# Reading an Interface Through Its Mutations: A Minibinder Against Arylacetamide Deacetylase

The target was arylacetamide deacetylase from Salicaceae.

Target sequence: MGSSAGANTAYHAGLCASQEADDLVPLKIKGLILHHPFIGGVQRTGSEVKLVNEPHLPLCVSDLMWSLALPLGADRDHEYCNPMVGGGSKLWKNVGLLGWKVMVTGCDGDPMIDRQMEFVDMLVTKDVKVVSHFSTGGYHVVELKEPSKAEALHALLKDFMFDAPAA

Starting binder, the first reference: FFYFEAFALAEFAEENPELAEILREGDSDDFADRLLEFILDQVDERSAEEIREVLDEYRGSDDDREFLLLLLLEVLAMKQFYRSQ

Co-folded model of the target and the binder:
């Protein structure tokens, strides 16, 4: 599980682990929980343009964050940043075959909401078991600052972790 | 399920004892200043100047500025993860 940059790290680590799942015994990975995944791209989305000056995560700050994190000479279409490049990593097929469940959560006040919804659509195309919850209102990782939002998130996570797979 | 965010930050703080102390004192009046100083020490001078310029032009509240510093810290932990691959 991870939030923001931690969610980005979590799914990259998950993809690596999916190649070697049998070698991880007694560890058994059952899925990924990706809250407000920090992802980007060179071409701007509608939500990034609409929310360019959103004070919790202005676009200029997101761009700075990627310039710090990406390898020298890489742009925001590097696979670390943009998970949809080339239709997405082939490694997601491993996640699908292993039967892992993936949850993606966020809100429509996040500048990255369009990318996160596209990410969910890509996972469906890869035959990954995915559940998404995008709330109305809020901002990037609002649950860090607002207890009622954190409680709502915890309830969703609890249901996901202990619930039977949706049909 | 693992809380991978907690693992990444914990590993980063384990390698940087000053960060662990800063985070333990997250309610202090100088928390944001100490966190920024740590972040600036983790990057090269050109990157540090870029961070200062972005934060100097930032017009959000003090709470929003602290929030951005926490996100920057997570990005540094993510960068460290990428390099360990």
């Amino acid at each position: 599980m991870g939030s923001s940059a931690g969610a980005n790290t979590a799914y990259h680590a998950g993809l690596c682990a999916s190649q070697e799942a049998d070698d991880l015994v007694p560890l058994k990975i059952k899925g990924l929980i990706l809250h407000h995944p920090f992802i980007g791209g060179v071409q701007r989305t509608g939500s990034e343009v609409k929310l360019v000056n959103e004070p919790h995560l202005p676009l200029c700050v997101s761009d700075l964050m990627w310039s710090l994190a990406l390898p020298l000479g890489a742009d925001r279409d590097h696979e670390y940043c943009n998970p949809m490049v080339g239709g997405g990593s082939k490694l997601w097929k491993n996640v699908g075959l292993l039967g892992w469940k993936v949850m993606v959560t966020g809100c429509d006040g996040d500048p990255m909401i369009d990318r996160q919804m596209e990410f969910v659509d890509m996972l469906v195309t890869k035959d990954v078991k995915v559940v998404s919850h995008f709330s109305t209102g809020g901002y990037h990782v609002v649950e860090l600052k607002e207890p009622s939002k954190a409680e709502a998130l915890h309830a969703l996570l609890k249901d996901f972790m202990f619930d039977a797979p949706a049909a | 399920f693992f809380y991978f965010e907690a693992f990444a930050l914990a590993e980063f703080a384990e390698e940087n004892p000053e960060l662990a102390e800063i985070l333990r004192e997250g309610d202090s009046d100088d928390f944001a200043d100490r966190l920024l100083e740590f972040i600036l020490d983790q990057v090269d001078e050109r990157s540090a100047e870029e961070i200062r310029e972005v934060l100097d032009e930032y017009r959000g509240s003090d709470d929003d500025r602290e929030f951005l510093l926490l996100l920057l810290l997570e990005v540094l932990a993510m960068k460290q993860f990428y390099r360990s691959q």

Every structure and every verdict on binding below was computed by structure prediction; none was measured.

## 1. F4Y and E50R

The first round paired F4Y, in the binder's first helix, with E50R, in its fourth. The double mutant was a poorer predicted binder than the starting design, which remained the reference. Tyr4 kept what Phe4 had: a backbone-to-backbone hydrogen bond with the target's Met1 and contact with its Thr9, Ala10 and Ala13. Arg50 lay against the target's Leu64, which Glu50 had only grazed. Elsewhere, binder Tyr58 lost contact with target Pro58, and binder Leu71 with target His140. These small changes do not clearly explain the result.

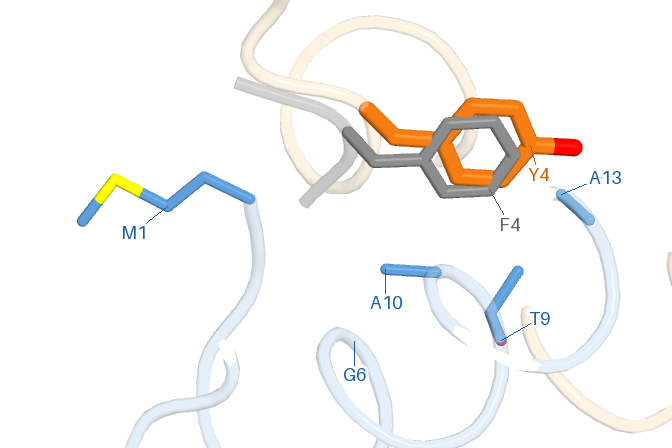
F4Y beside target residues Met1, Thr9, Ala10 and Ala13, with the old side chain in gray, the new one in orange and the target in blue. Dashes in these pictures mark polar contacts in a single prediction; the text goes by what most predictions agree on, which may be fewer bonds.

## 2. V75A and F81W

Both mutations, V75A and F81W, fell in the fifth helix. Together they gave a better predicted binder, and both were carried into the new reference. Phe81 had sat against the target's Thr9, His12 and Ala13, and Trp81 covered the same three residues. Ala75 kept Val75's contact with target Met65 and added Leu68. One plausible reason for the gain is the larger aromatic surface of tryptophan, though the round does not separate the two mutations.

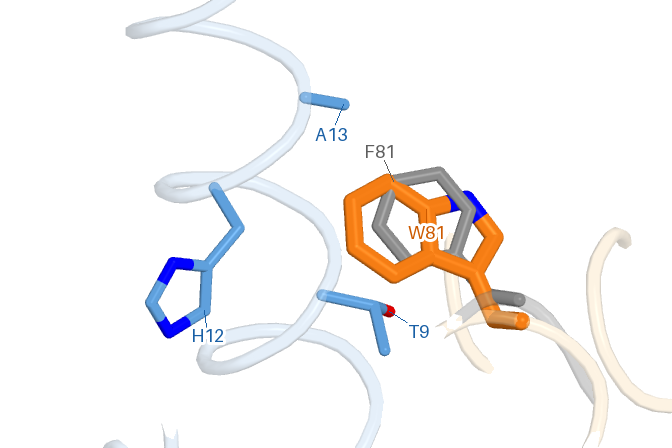
F81W beside target residues Thr9, His12 and Ala13.

## 3. Y58I and Y82W

This round changed two binder tyrosines: Y58I in a loop and Y82W near the end of the fifth helix. The result was a poorer predicted binder, so the reference stood. The side chain of Tyr58 had made a hydrogen bond to the backbone of target Pro55; Ile58 instead touched Pro58, Cys60 and Val61. Tyr82 had hydrogen-bonded to target Asn8 while resting on Ala69 and Tyr80, and Trp82 kept only the last two. Perhaps the added nonpolar contact did not repay the loss of two hydrogen bonds.

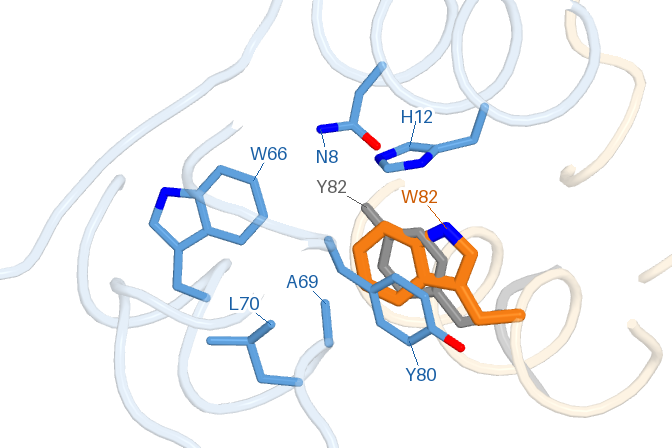
Y82W beside target residues Asn8, Ala69 and Tyr80.

## 4. S47H and L71Y

S47H in the fourth helix was combined with L71Y in the fifth. The pair made a better predicted binder and became part of the reference. Ser47 had scarcely reached the target's Leu68; His47 formed a hydrogen bond to Ser67 and lay against both residues. Leu71 had touched only target Met65, whereas Tyr71 met Leu57, Met65 and His140. Both new side chains are larger and can mix polar with nonpolar contact, which may be why they suited this edge of the site. Their shares of the gain are unknown.

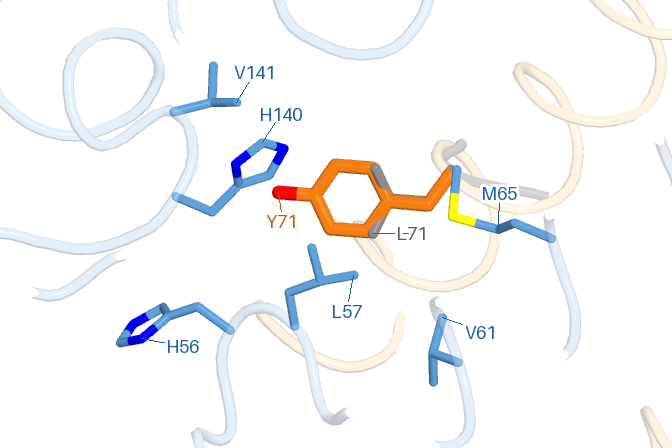
L71Y beside target residues Leu57, Met65 and His140.

## 5. Y71S, E74G and Y82A

Three fifth-helix side chains were cut down here, by Y71S, E74G and Y82A. This was a much poorer predicted binder, and the reference was unchanged. Ser71 kept target Met65 but lost Leu57 and His140. Gly74 hardly met target Ala5, which Glu74 had touched. Ala82 kept Tyr80 but gave up Ala69 and the hydrogen bond to Asn8. The likely common cause is lost side-chain surface, but the three effects cannot be told apart.

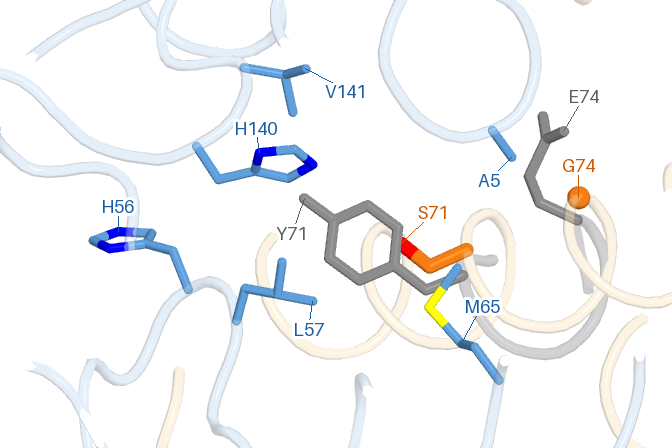
Y71S and E74G beside target residues Ala5, Leu57, Met65 and His140.

## 6. E5M, V54F and Y82I

The mutations were E5M in the first helix, V54F in the fourth and Y82I in the fifth. Computed binding was much poorer than the reference's, and none was kept. Met5 only brushed the target's Met1, where Glu5 had made fuller contact. Phe54 exchanged target Leu64 for Cys60 and Val61. Ile82 reached Pro71 and Tyr80 but lost Ala69 and the hydrogen bond to Asn8. Isoleucine cannot make a side-chain hydrogen bond, which may have contributed.

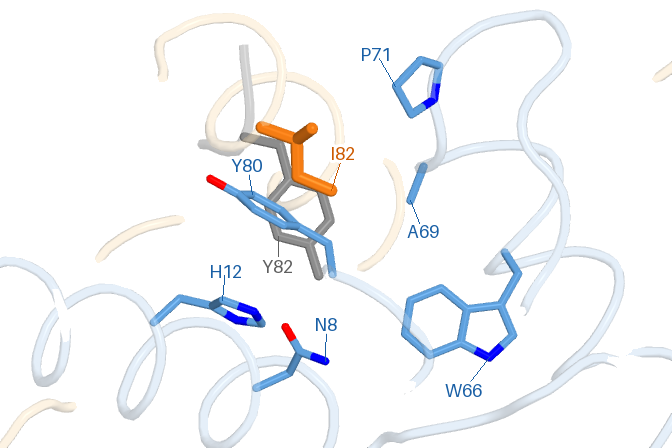
Y82I beside target residues Asn8, Ala69, Pro71 and Tyr80.

## 7. F67L and Y82F

F67L and Y82F both altered aromatic residues of the fifth helix. The outcome was a poorer predicted binder, leaving the reference in place. Phe67 had rested on the target's Leu144 and Lys145, and Leu67 made only slight contact with them. Phe82 still covered Ala69 and Tyr80, so its recorded loss was the hydrogen bond to Asn8. That missing bond and the weaker contact at position 67 both fit the decline, and the round cannot rank them.

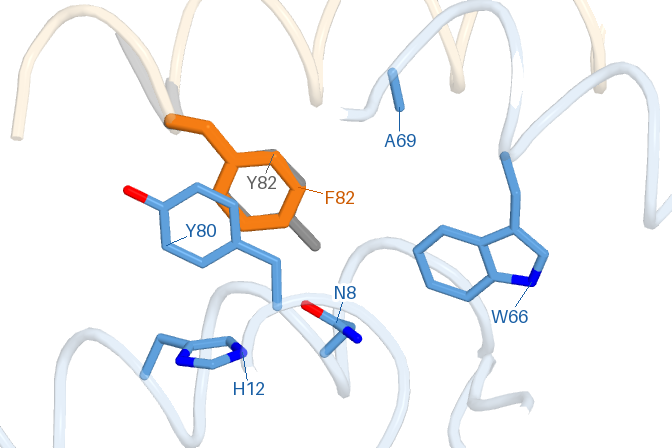
Y82F beside target residues Asn8, Ala69 and Tyr80.

## 8. L68E, Y71E and E74I

Here L68E and Y71E brought negative charge to the fifth helix, while E74I removed one. The triple mutant was a much poorer predicted binder, and the reference held. Glu68 still met the target's Val61, as Leu68 had. Glu71 kept Met65 but lost Leu57 and His140, and Ile74 had little contact with Ala5. A charged group placed against nonpolar Val61 is a plausible cost, though this was not tested alone.

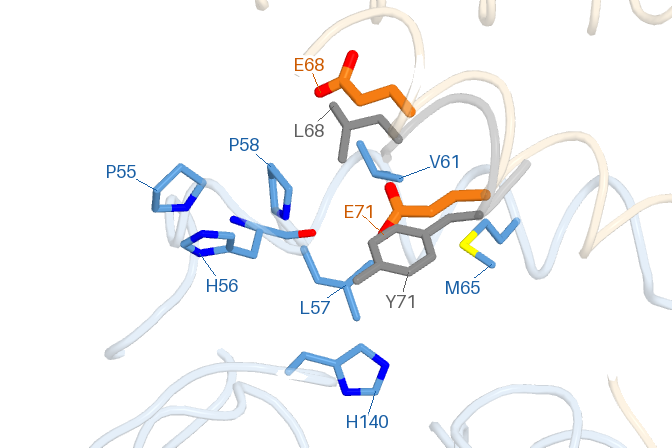
Y71E and L68E beside target residues Leu57, Val61, Met65 and His140.

## 9. L72N and Y82L

L72N and Y82L were both in the fifth helix. Together they yielded a much poorer predicted binder, so neither was adopted. Leu72 had touched the target's Leu64; Asn72 touched Leu68 instead. Leu82 kept Tyr80 and gained His12, but lost Ala69 and the hydrogen bond to Asn8. Polar asparagine is probably a poor match for a surface lined with leucine, and the lost bond at position 82 may have added to the harm.

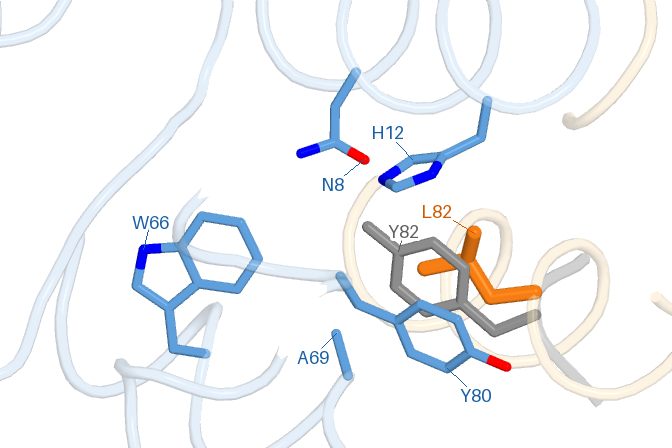
Y82L beside target residues Asn8, His12, Ala69 and Tyr80.

## 10. L72R, A75L and Y82H

This round joined L72R, A75L and Y82H, all in the fifth helix. It produced a much poorer predicted binder, and the reference did not change. In the reference, Leu72 met target Leu64, Ala75 met Met65 and Leu68, and Tyr82 bonded to Asn8 while covering Ala69 and Tyr80. The mutant could not be placed on the target with confidence, so its new contacts cannot be read. Positive charge at position 72, facing a nonpolar surface, is one possible cause among three.

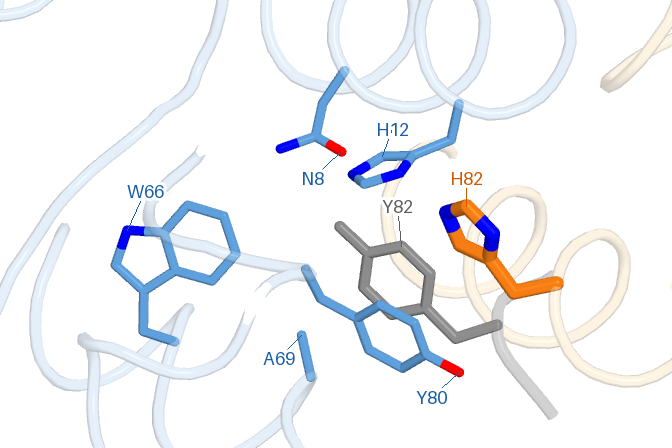
Y82H beside target residues Asn8, Ala69 and Tyr80.

## 11. V43N and L68N

V43N, in a loop, was tried with L68N, in the fifth helix. This too was a much poorer predicted binder than the reference, which stayed. Val43 had lain against the target's Leu68, and Asn43 hardly did. Leu68 had rested on target Val61, while Asn68 made only faint contact with Pro58 and Val61. Both mutations put a polar amide where the target offers nonpolar side chains, a likely mismatch.

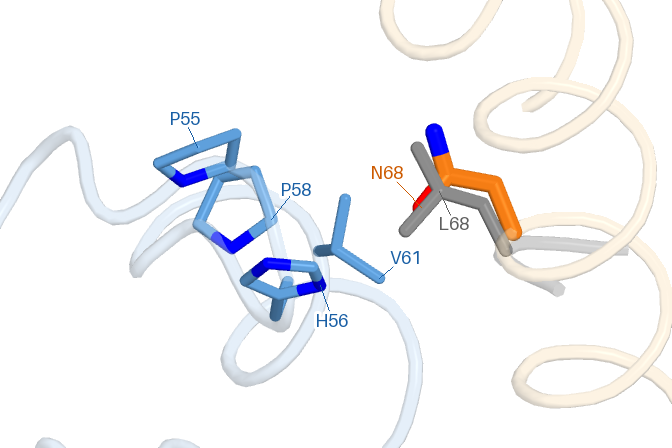
L68N beside target residues Pro58 and Val61.

## 12. F4I and R46M

F4I in the first helix was joined by R46M in the fourth. As a predicted binder the mutant was about equal to the reference, which was retained. Ile4 preserved the backbone-to-backbone hydrogen bond with target Met1 and the contacts with Ala10, Ala13 and Ile29, adding Gly14 and Leu32. Arg46 had only skimmed Ser67, and Met46 had no lasting contact. One nonpolar side chain replacing another at position 4 fits the flat result.

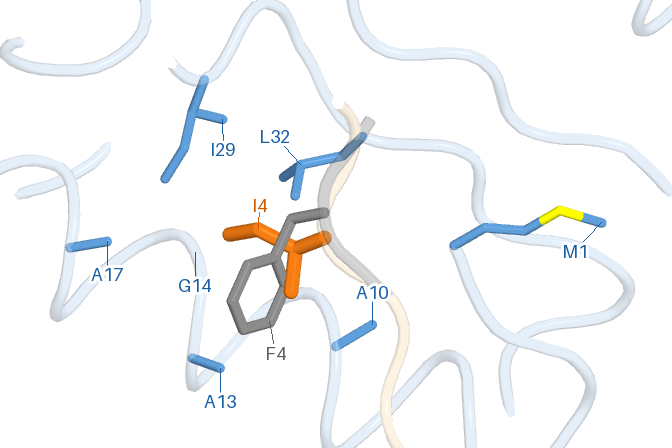
F4I beside target residues Met1, Ala10, Ala13, Ile29 and Leu32.

## 13. Y3S and R46Y

The mutations were Y3S, at the start of the first helix, and R46Y, in the fourth. Predicted binding was again about level with the reference, and neither mutation was carried forward. Tyr3 had touched the target's Gly31, Ile33, Phe160 and Met161; Ser3 kept only a glancing contact with Met1. Tyr46, like Arg46, found no firm partner. Losing so much contact at position 3 without a clear penalty suggests that it contributed little.

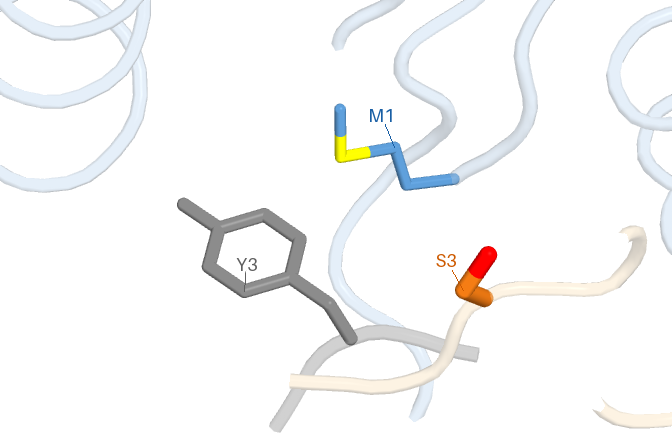
Y3S beside target residue Met1, with the old binder laid onto the new pose.

## 14. F1W, E50L and Y82L

F1W at the binder's first residue was combined with E50L in the fourth helix and Y82L in the fifth. The combination was a much poorer predicted binder, and the reference remained. Trp1 spread over the target's Gly31, Leu32, Ile33, Phe160 and Met161, more than Phe1 had covered. Leu50 kept Glu50's contact with Leu64. Leu82 retained Tyr80 but lost Ala69 and the hydrogen bond to Asn8, the clearest loss among the three sites and a possible reason.

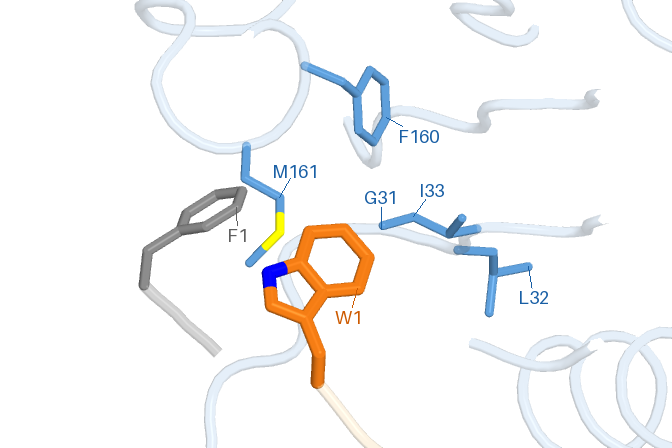
F1W beside target residues Gly31, Leu32, Ile33, Phe160 and Met161, with the old binder laid onto the new pose.

## 15. A6L, E50D and E74F

This round held A6L in the first helix, E50D in the fourth and E74F in the fifth. Together they made a poorer predicted binder, so the reference was kept. Ala6 had touched the target's Thr9 and Ala10, but Leu6 had no stable contact. Asp50 barely reached Leu64, perhaps because its side chain is shorter than glutamate's. Phe74 made little contact with Ala5, which Glu74 had met. Each site weakened, and none can be singled out.

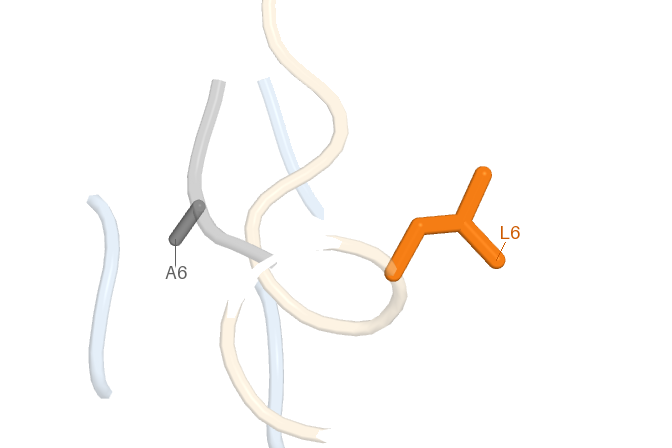
A6L with the old binder laid onto the new pose; no target residue is close enough to be drawn.

## 16. F4Y and Y71E

F4Y returned, this time with Y71E in the fifth helix. The pair was about an even match for the reference in predicted binding, and the reference was not replaced. Tyr4 touched the target's Met1, Gly2, Gly6 and Ala10, but lost the backbone hydrogen bond with Met1 and the contacts with Ala13 and Ile29. Glu71 kept Met65 without Leu57 or His140. The contacts do not explain why these losses cost so little.

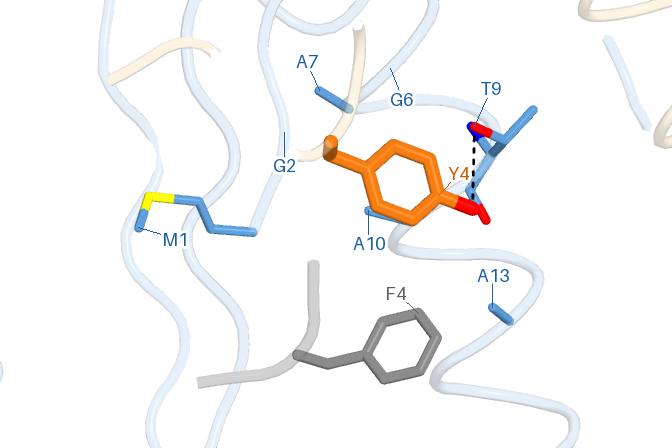
F4Y beside target residues Met1, Gly2, Gly6 and Ala10, with the old binder laid onto the new pose.

## 17. F4P, Y58R and Y71D

The three mutations were F4P in the first helix, Y58R in a loop and Y71D in the fifth helix. They gave a poorer predicted binder, and the reference stood. Pro4 kept only Ala10 of Phe4's target contacts. Arg58 still met target Pro58 but lost the hydrogen bond to the backbone of Pro55. Asp71 kept only Met65. Binder Asp64 also lost its salt bridge with target Lys145, and losing that charge pairing may have been part of the cost.

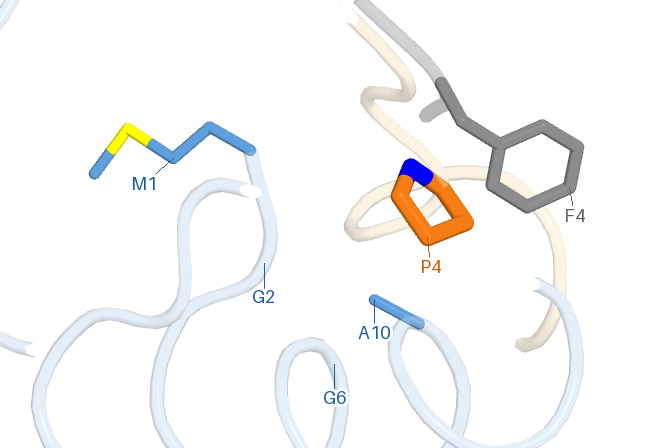
F4P beside target residues Met1, Gly2, Gly6 and Ala10, with the old binder laid onto the new pose.

## 18. F2H, E5P and L72F

F2H and E5P changed the binder's opening segment, and L72F changed the fifth helix. This was a better predicted binder, and all three mutations entered the reference. The modelled pose shifted. His2 and Pro5 made only faint contact with the target, and Phe1 and Tyr3 lost contacts too. Phe72, however, met Val61, Leu64 and Leu68, where Leu72 had met Leu64 alone. The larger nonpolar side chain at position 72 is a plausible source of the gain, but no round isolated it.

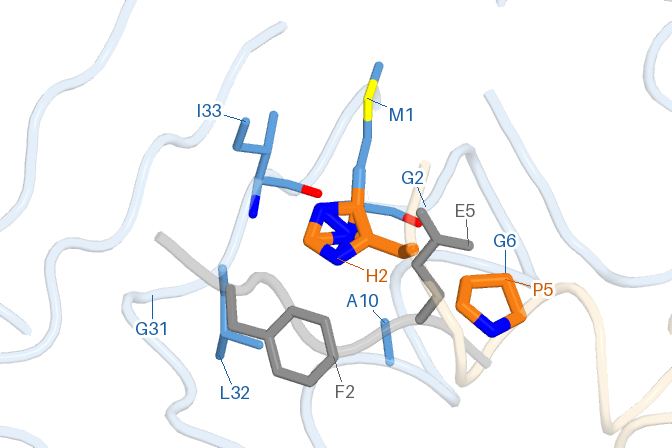
F2H and E5P beside target residues Met1, Gly2, Gly6, Ala10 and Ile33, with the old binder laid onto the new pose.

## The final design

The last reference was the best design overall, a much better predicted binder than the start. It carried F2H, E5P, S47H, L71Y, L72F, V75A and F81W.

Final binder: FHYFPAFALAEFAEENPELAEILREGDSDDFADRLLEFILDQVDERHAEEIREVLDEYRGSDDDREFLLLYFLEALAMKQWYRSQ

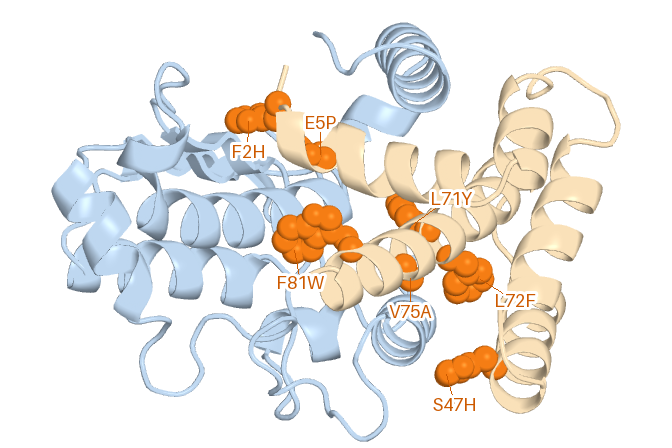
The whole final complex, with the target in pale blue, the binder in pale orange and the side chains that differ from the start as orange spheres.

## What this target wants from a binder

The predictions favor a binder whose fifth helix carries the interface, supported by the fourth helix and the loop residue Tyr58.

At position 72, facing target Val61, Leu64 and Leu68, they favor a large nonpolar side chain: phenylalanine came with a gain, asparagine and arginine with large losses. Position 68, against Val61, likewise favors leucine over glutamate or asparagine. Tryptophan at 81 suits the surface of Thr9, His12 and Ala13.

Some positions seem to need polar reach as well as bulk. Tyr82 combines a hydrogen bond to Asn8 with contact to Ala69 and Tyr80, and every round that replaced it did worse. Tyr58 bonds to the backbone of Pro55, and both of its replacements came with losses. His47 adds a hydrogen bond to Ser67. Asp64 pairs with Lys145, which favors keeping a negative charge there. All of these mutations came in combinations, so the lessons are leanings, not proofs.

Position 71 is less strict. Tyrosine arrived with a gain, yet glutamate was tolerated in one pairing. Position 4 accepted isoleucine, and tyrosine gave mixed results. Position 3 accepted serine, and position 46 appears to matter little.

What the predictions advise against is polar or charged side chains facing the Val61, Leu64 and Leu68 surface, trimming the fifth helix, and giving up the tyrosines at 58 and 82. They also suggest that extra contact from the binder's first few residues is a weak substitute for a well-matched fifth helix.